The antibody Fv in this study covered a patch of frataxin from Spironucleus salmonicida where a short stretch of helix lies among several loops. The surface there mixes charged, polar and hydrophobic side chains.

Target sequence: MTYSLQVTSVLNNIQSLVEKALNVDTQLSYGVLQFPANNGQYVLNKQNPTQQLWLSSPVSGPSHFDLVDGKFKRNGVEISDLLKRELGIE

Starting design: VH: QVQLVQSGAEVKKPGSSVKVSCKASGGNFRRYLISWVRQAPGQGLEWMGGIDLLLGEANYAQKFQGRVTITADESTSTAYMELSSLRSEDTAVYYCARQPVVPRPGNRDVWGQGTTVTVSS VL: QSVLTQPPSVSEAPRQRVTISCSGSSSKFERMIVNWYQQLPGKAPKLLIYYNNKRASGVSDRFSGSKSGTSASLAISGLQSEDEADYYCAASGKNSKIPVFGGGTQLTVL

Computed backbone of the complex, before any changes:
């Protein structure tokens, strides 16, 4: 599966997760997902040249996640697990 | 219900080390911070350090840097605090606490019962 | 060194209101998040207030927190004998990973 298909799928899944759990409006356009939470603005941004997904979090700051077996990870931590914890989901 | 159960009281000599355990039962151990807080007799609360189990990162108060090591064993849901080069001033009750990384509605901490460490010659 | 200053003790009659102050020594305190803890005699601390003014789960609305400038306050209305305890403020940065505790305030209900 290509990076472009996988990053789009992950962004759509995160958008759905956030909208259902937090009752906030999100914006997803051209591989950039944005939403307000935790007294700030979350931004997830695809990065085609590095094949990464970049996160700007008002809690954890900037971080870069590598594509590993269909998931975006940093130091073994999947981006969805980090977000669920920061957002209080599940 | 989430509980934190700590190891029993210890009597130690100056210059030795102590390792206190904190076992969690129930809940999502990895999603929280585990903090260690001590309280000397008649004194206030003092944060020593903590560990973020999801990220595997430990942080220490500057006062304890170099003497304290905080670790965890995910398979047993147990956190550990080891304090070395003990002095009489380290006589205290040592608490572990599970805390959310981000406060939100429905928040509460979970605290262990405390472990008394007495340092005497 | 960050220092949180609390009065060592306060007292007030039953059914009255008391406030407990917590003062930061630097302008950085304005950007910090303050929590409040209750410690009953012989017990572990219990979170009362988080994120400056939000009540923790199961905490009575008699407890309220506020923060302005370099000062934070815990208010307890309708004082009861069960409120006799030590109260601590704690402050931390954005991610709550490195808190500093105040010295504590002993509340007596006379």

All structures and binding outcomes here came from computation, and none was measured. Residues are numbered sequentially along each chain, not by an antibody convention.

## Variant 1: heavy-chain L54W and R104Y

L54, in CDR-H2, lay against the target's V77, L82 and R85. R104, in CDR-H3, hydrogen-bonded to the backbone of target R85 and E86 and rested on G88. With both swapped, predicted binding was far weaker. The variant could not be placed reliably on the target. Tryptophan may have been too bulky, and tyrosine probably could not reproduce arginine's hydrogen bonds.

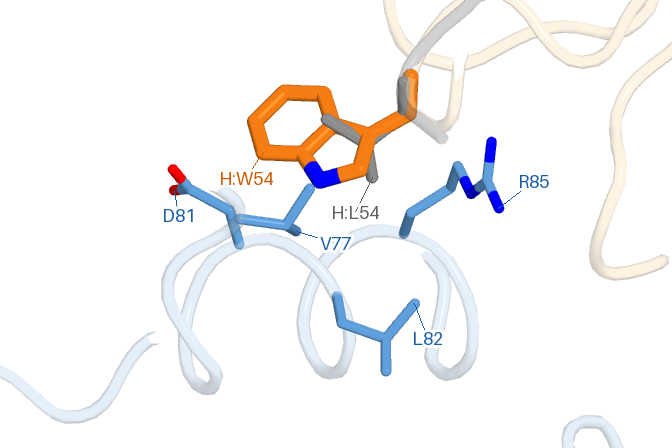
Heavy-chain L54W laid onto the earlier pose near target V77, L82 and R85, with the old side chain gray, the new one orange and target residues blue. Only one of the repeated predictions is pictured each time, with dashes for its possible hydrogen bonds; some don't hold up in repeat predictions, and the text doesn't count them.

## Variant 2: heavy-chain V102L and R104S

V102 sat against the target's V59 and E86, close to the backbone bonds made by R104. This pair came out far behind the starting design in the prediction. No dependable pose emerged. Serine was probably too short to reach the target backbone, and leucine may have crowded the valine's site.

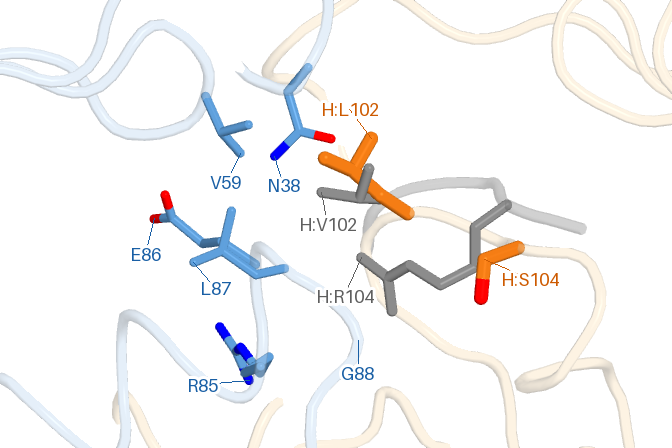
Heavy-chain V102L and R104S near target V59, R85, E86 and G88.

## Variant 3: light-chain K94P and N95G

In CDR-L3, K94 only grazed the target's P58, and N95 its V59. Predicted binding was far stronger, and both swaps were kept. P94 still made little contact, but G95 formed a backbone-to-backbone hydrogen bond with target P58. Heavy-chain L55 also gained a backbone bond to target N75, although light-chain K97 came near the like-charged target R74. Proline restricts a backbone while glycine permits unusual turns, so together they may have shaped the loop to fit.

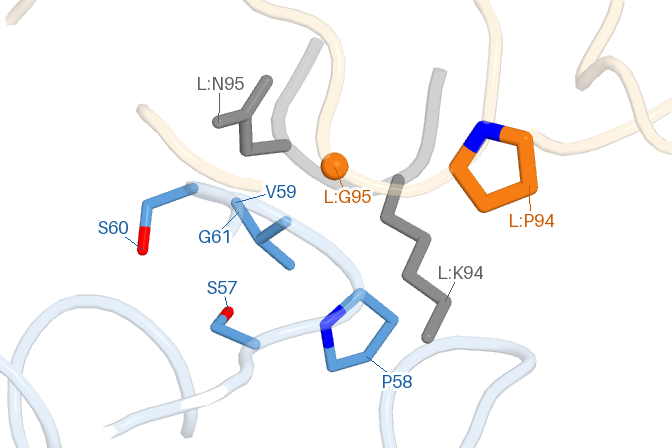
Light-chain K94P and N95G beside target P58, V59 and G61, with the old binder laid onto the new pose.

## Variant 4: heavy-chain L55W and R104F

Besides its bond to target N75, L55 covered V77 and L82, while R104 now only brushed the target from R85 to G88. The variant fell far behind the best design so far in the prediction. W55 spread across target R74, N75, V77 and L82 without the backbone bond, and F104 rested on G88. Heavy-chain E57 lost its bonds to target R74 and N75, though heavy-chain R31 gained a salt bridge to target D81. The large indole may have displaced its polar neighbours.

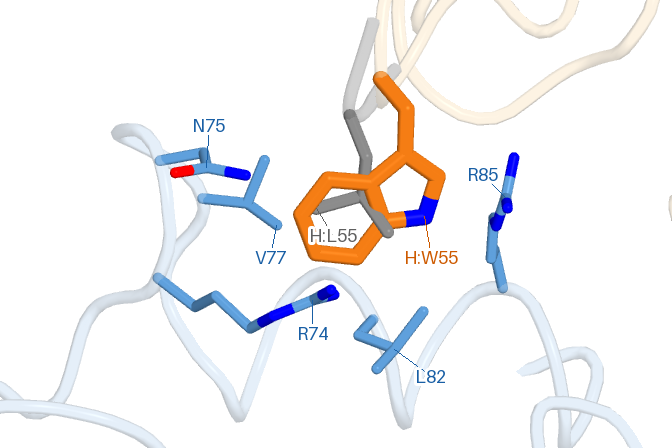
Heavy-chain L55W among target R74, N75, V77 and L82.

## Variant 5: heavy-chain L54T and L55I

The two leucines shared the target's V77, with L54 also touching R85 and L55 reaching L82 and N75. Swapping both left predicted binding far weaker. The pose became uncertain. Threonine and isoleucine both branch close to the backbone, which may have suited this turn poorly.

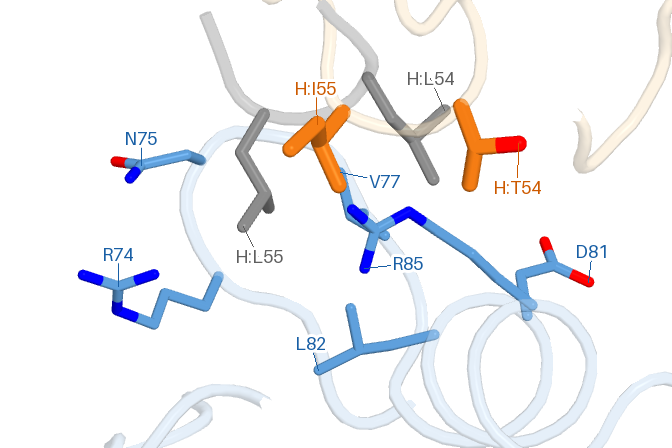
Heavy-chain L54T and L55I near target N75, V77, L82 and R85.

## Variant 6: heavy-chain R31K and L54M

R31, in CDR-H1, leaned on the target's R85, and L54 touched both R85 and V77. This variant came out ahead in the prediction and became the best design so far. K31 made only light contact with R85, while M54 kept leucine's partners. Flexible methionine may have fitted them better, or lysine may have eased the crowding of two arginines; the contacts did not settle which.

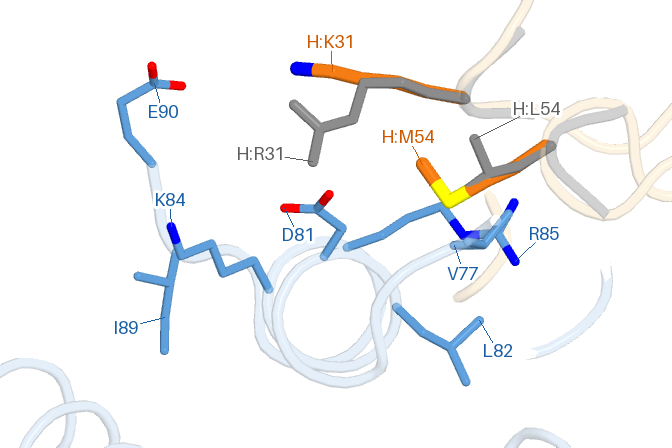
Heavy-chain R31K and L54M near target V77, L82 and R85.

## Variant 7: heavy-chain D52E and V102T

D52 formed a salt bridge with the target's R85, and V102 nestled against its N38, V59 and E86. The prediction put the variant far behind. Although both swaps were conservative, it had no reliable pose. Glutamate's extra carbon may have misplaced the charge, and threonine brought a hydroxyl to a partly hydrophobic site.

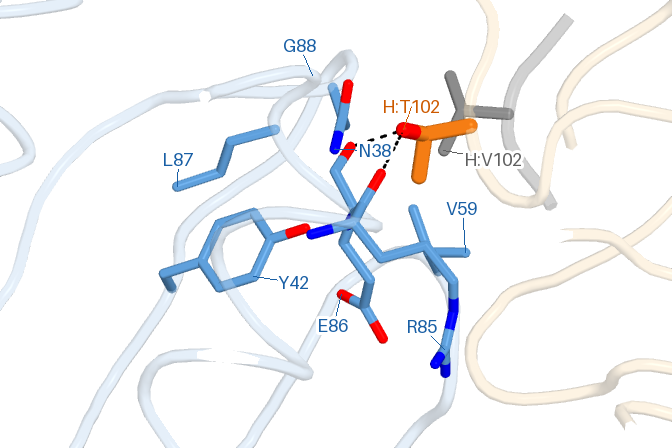
Heavy-chain V102T near target N38, V59 and E86.

## Variant 8: heavy-chain R104Y and light-chain G95V

R104 was hydrogen-bonded to the backbone of target E86, and G95 to that of P58. Predicted binding was weaker. Y104 merely skimmed target E86 through G88, and V95 lay against P58 and G61. Heavy-chain R30 gained a backbone bond to target R85, but that apparently did not make up for the two bonds lost.

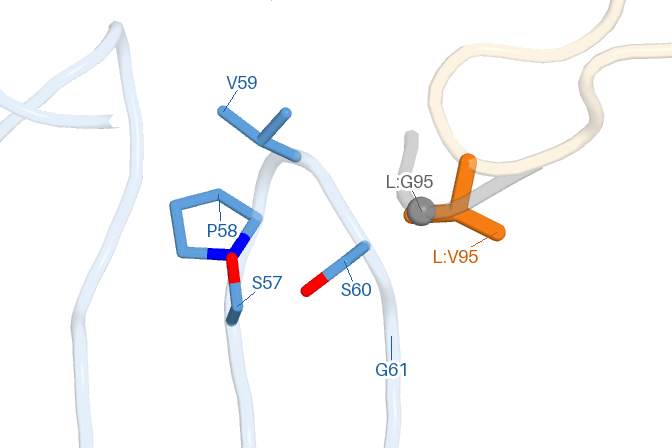
Light-chain G95V beside target P58 and G61.

## Variant 9: heavy-chain M54L and light-chain G95N

These swaps restored two starting residues, removing a methionine that touched target V77 and R85 and the glycine bonded to P58. In the prediction, the variant came out behind. L54 added contact with target L82, whereas N95 rested on G61 without the P58 bond. That missing bond was a plausible cause, though methionine's loss could also have counted.

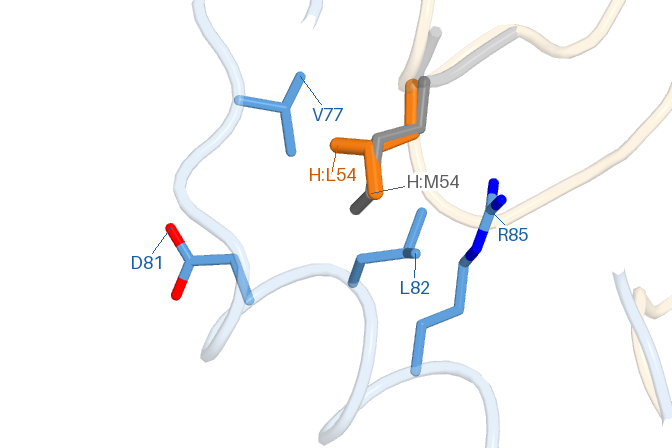
Heavy-chain M54L near target V77, L82 and R85.

## Variant 10: light-chain Y51T and K97R

Y51, in CDR-L2, had only a glancing contact with target N39 by this stage, as did K97 with S60. Predicted binding was stronger, so both swaps were carried forward. T51 remained marginal, but R97 settled against target V59, and light-chain S96 gained a backbone-to-backbone bond with that residue. Closer pairing of the two loops probably outweighed R97's approach to the positive target R85.

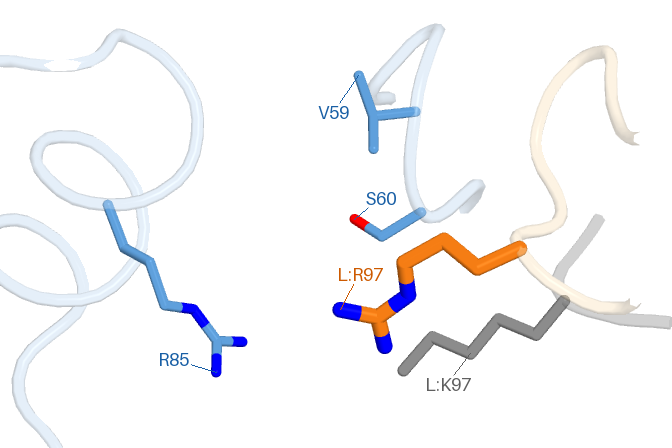
Light-chain K97R near target V59, S60 and R85.

## Variant 11: heavy-chain L55A and R104Y

L55 covered the target's R74, V77 and L82 and bonded to N75. R104 hydrogen-bonded to target N38 and the backbone of E86 and L87. Without them, the design came out far behind in the prediction. Its placement was unreliable. R104Y had not abolished the pose in variant 8, which suggested that alanine's lost hydrophobic cover contributed.

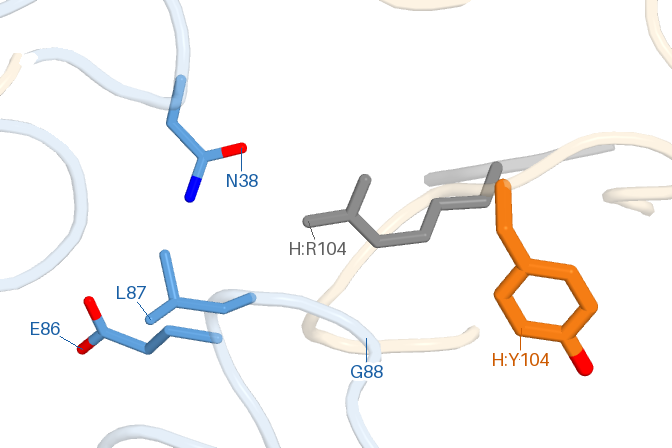
Heavy-chain R104Y laid onto the earlier pose near target N38, E86, L87 and G88.

## Variant 12: heavy-chain R30G and R108T

R30 just reached the target's V77 and R85, and R108 had no lasting contact with the target. The pair came out ahead in the prediction and joined the best design so far. Neither new residue touched the target consistently, and light-chain R97 no longer sat close to target R85. Shedding positive charge may have helped against this arginine-bearing patch, but no new contact explained the gain.

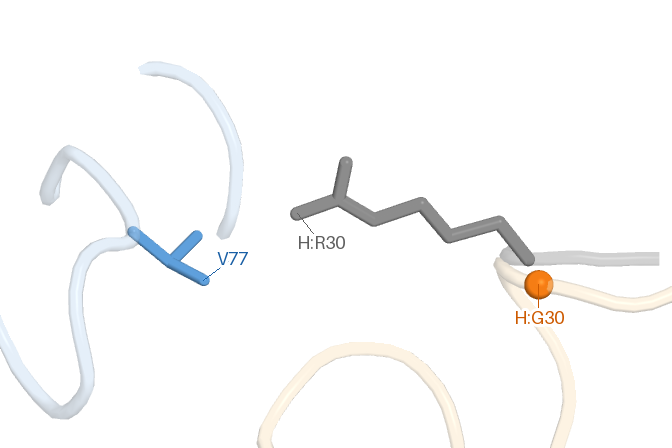
Heavy-chain R30G near target V77.

## Variant 13: heavy-chain R104Y and light-chain G95Y

R104 bonded to the backbone of target E86 and L87, and G95 now to that of both P58 and G61. With two tyrosines in their place, predicted binding was weaker. Y95 kept both bonds, added one to the backbone of target Q41 and lay against S57 and P58. Y104 lost steady contact, making arginine's removal the likelier cause.

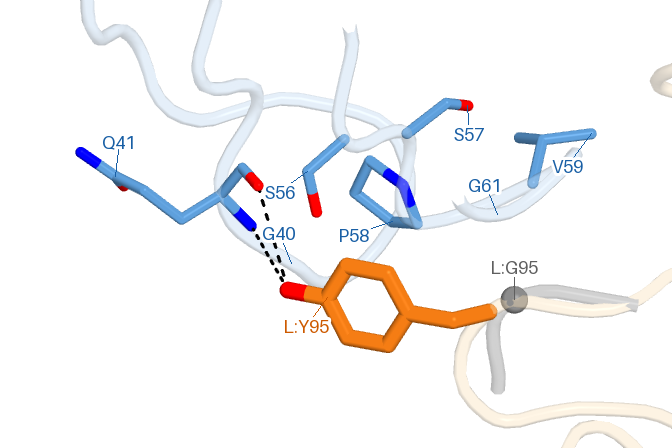
Light-chain G95Y among target Q41, S57, P58 and G61.

## Variant 14: heavy-chain V102R and light-chain G95T

V102 fitted against target N38, V59 and E86, while G95 held its two backbone bonds. Far weaker binding was predicted for this variant. R102 bonded to target N38 and touched L87, but heavy-chain R104 lost its bonds to target E86 and L87. T95 only grazed target V59. The long arginine may have disturbed CDR-H3 just as CDR-L3 lost its bonds at position 95.

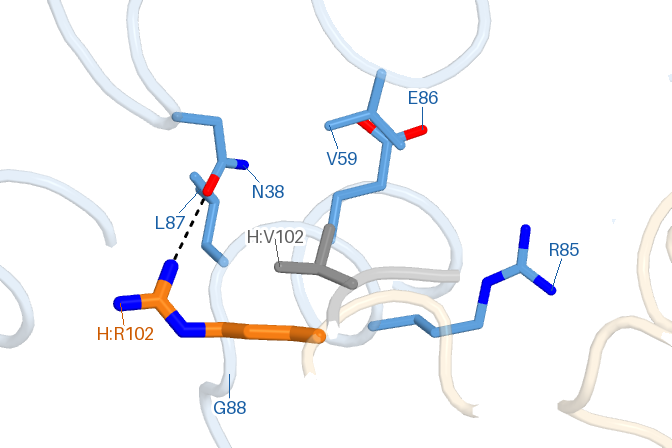
Heavy-chain V102R near target N38, V59, E86 and L87.

## Variant 15: light-chain P94I and G95S

P94 scarcely met the target's P58, whereas G95 bonded to P58 and G61. The result trailed the best design so far in the prediction. Both new residues made only faint contact, the G95 bonds vanished, and light-chain S96 and R97 lost their hold on target V59. Such spreading losses suggested a change in the loop's shape.

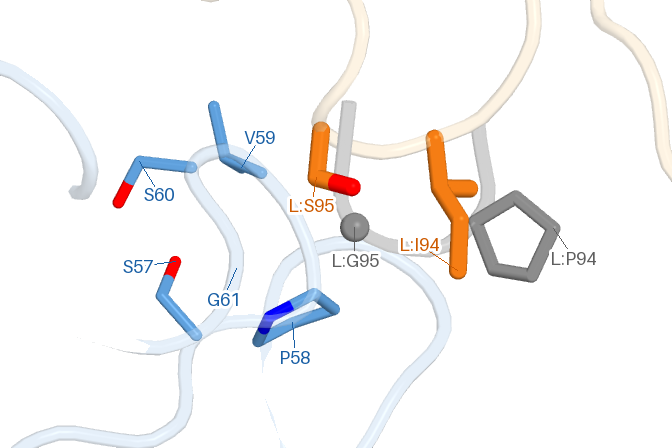
Light-chain P94I and G95S along target P58 through G61.

## Variant 16: heavy-chain R104H and light-chain G95L

Both original residues bonded to target backbone, R104 at E86 and L87, and G95 at P58 and G61. Predicted binding became far weaker. H104 made no lasting contact, probably for lack of reach. L95 touched target P58 and G61 without bonding, and light-chain S96 and R97 again let go of target V59. Both loops seemed to have loosened at once.

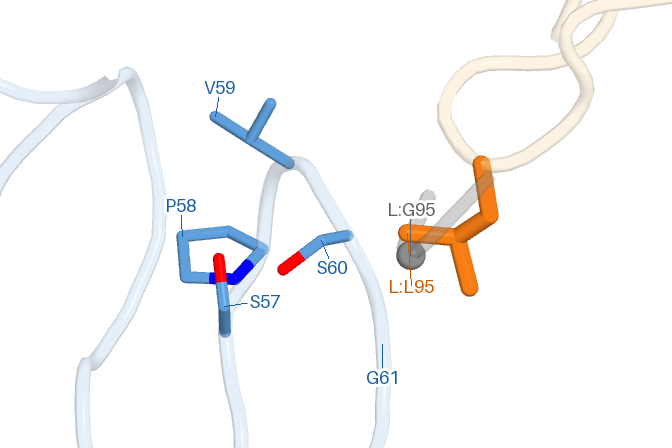
Light-chain G95L beside target P58, V59 and G61.

## Variant 17: heavy-chain E57G and light-chain R97Y

E57 made a salt bridge with the target's R74 and a hydrogen bond to N75, while R97 lay on its V59. The prediction placed this variant behind. G57 had no consistent contact, and Y97 shifted to target S60. Removing the carboxylate that complemented R74 probably accounted for part of the drop.

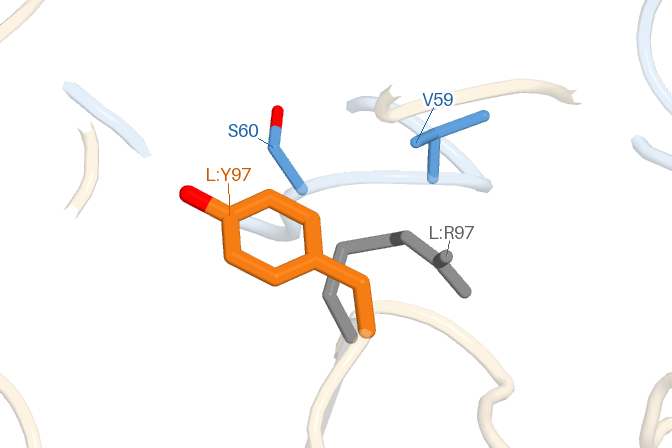
Light-chain R97Y near target V59 and S60.

## Variant 18: heavy-chain V101L and light-chain G95D

V101 rested against the target's R85, and G95 paired with the backbone of P58 and G61. Predicted binding was weaker here. L101 extended to target V59 and E86, and heavy-chain M54 reached target D81. D95 kept the G61 bond but lost the one to P58, a loss that the added contacts apparently did not offset.

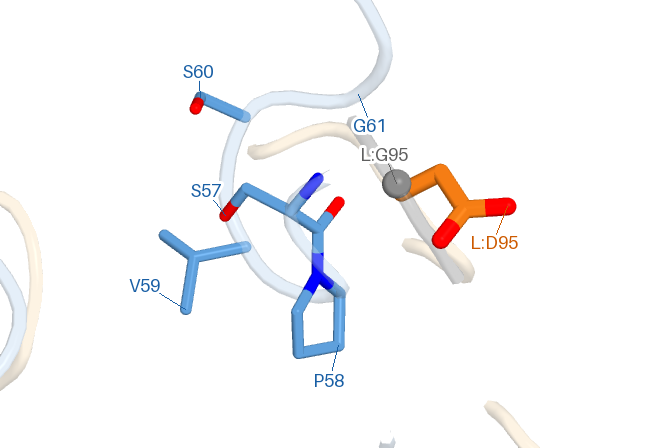
Light-chain G95D beside target P58 and G61.

## The resulting design

Variant 12 was the best overall, with a confidently modelled interface and far stronger predicted binding than the start. It carried heavy-chain R30G, R31K, L54M and R108T, and light-chain Y51T, K94P, N95G and K97R.

Final design: VH: QVQLVQSGAEVKKPGSSVKVSCKASGGNFGKYLISWVRQAPGQGLEWMGGIDLMLGEANYAQKFQGRVTITADESTSTAYMELSSLRSEDTAVYYCARQPVVPRPGNTDVWGQGTTVTVSS VL: QSVLTQPPSVSEAPRQRVTISCSGSSSKFERMIVNWYQQLPGKAPKLLIYTNNKRASGVSDRFSGSKSGTSASLAISGLQSEDEADYYCAASGPGSRIPVFGGGTQLTVL

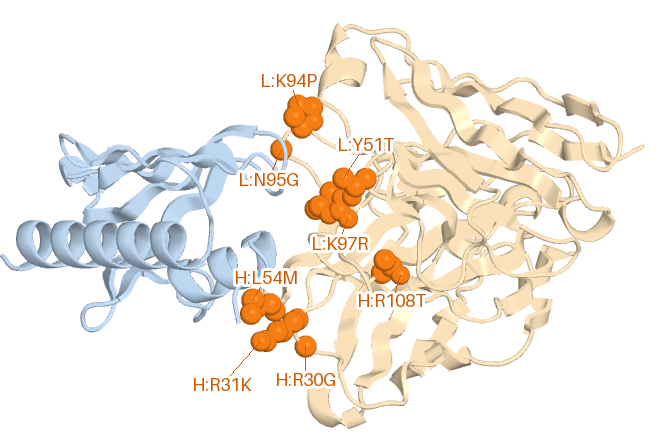
The final complex, with the target pale blue, the binder pale orange and side chains that differ from the start as orange spheres.

## What the target wants

Every swap was tested in a pair, so preferences at single positions remained inferences. In the heavy chain, the predictions favored a hydrophobic cover over target V77 and L82, from M54 and L55, flanked by acids: D52 for target R85 and E57 for target R74. They also favored compact valines at 101 and 102, and arginine at 104 to hydrogen-bond to the backbone of target E86 and L87.

In the light chain, they favored a CDR-L3 that paired backbone to backbone with target P58, V59 and G61. Proline at 94 and glycine at 95 appeared to support that pairing, with S96 and R97 meeting V59.

The changes to avoid, judging by the predictions, were tryptophan or much smaller residues at heavy-chain 54 and 55, replacement of heavy-chain V102 or R104, and side chains at light-chain 95 that disrupted the backbone bonds. Extra positive charge near the target's arginines may also have been unfavorable, and added surface contact did not compensate when hydrogen bonds were lost.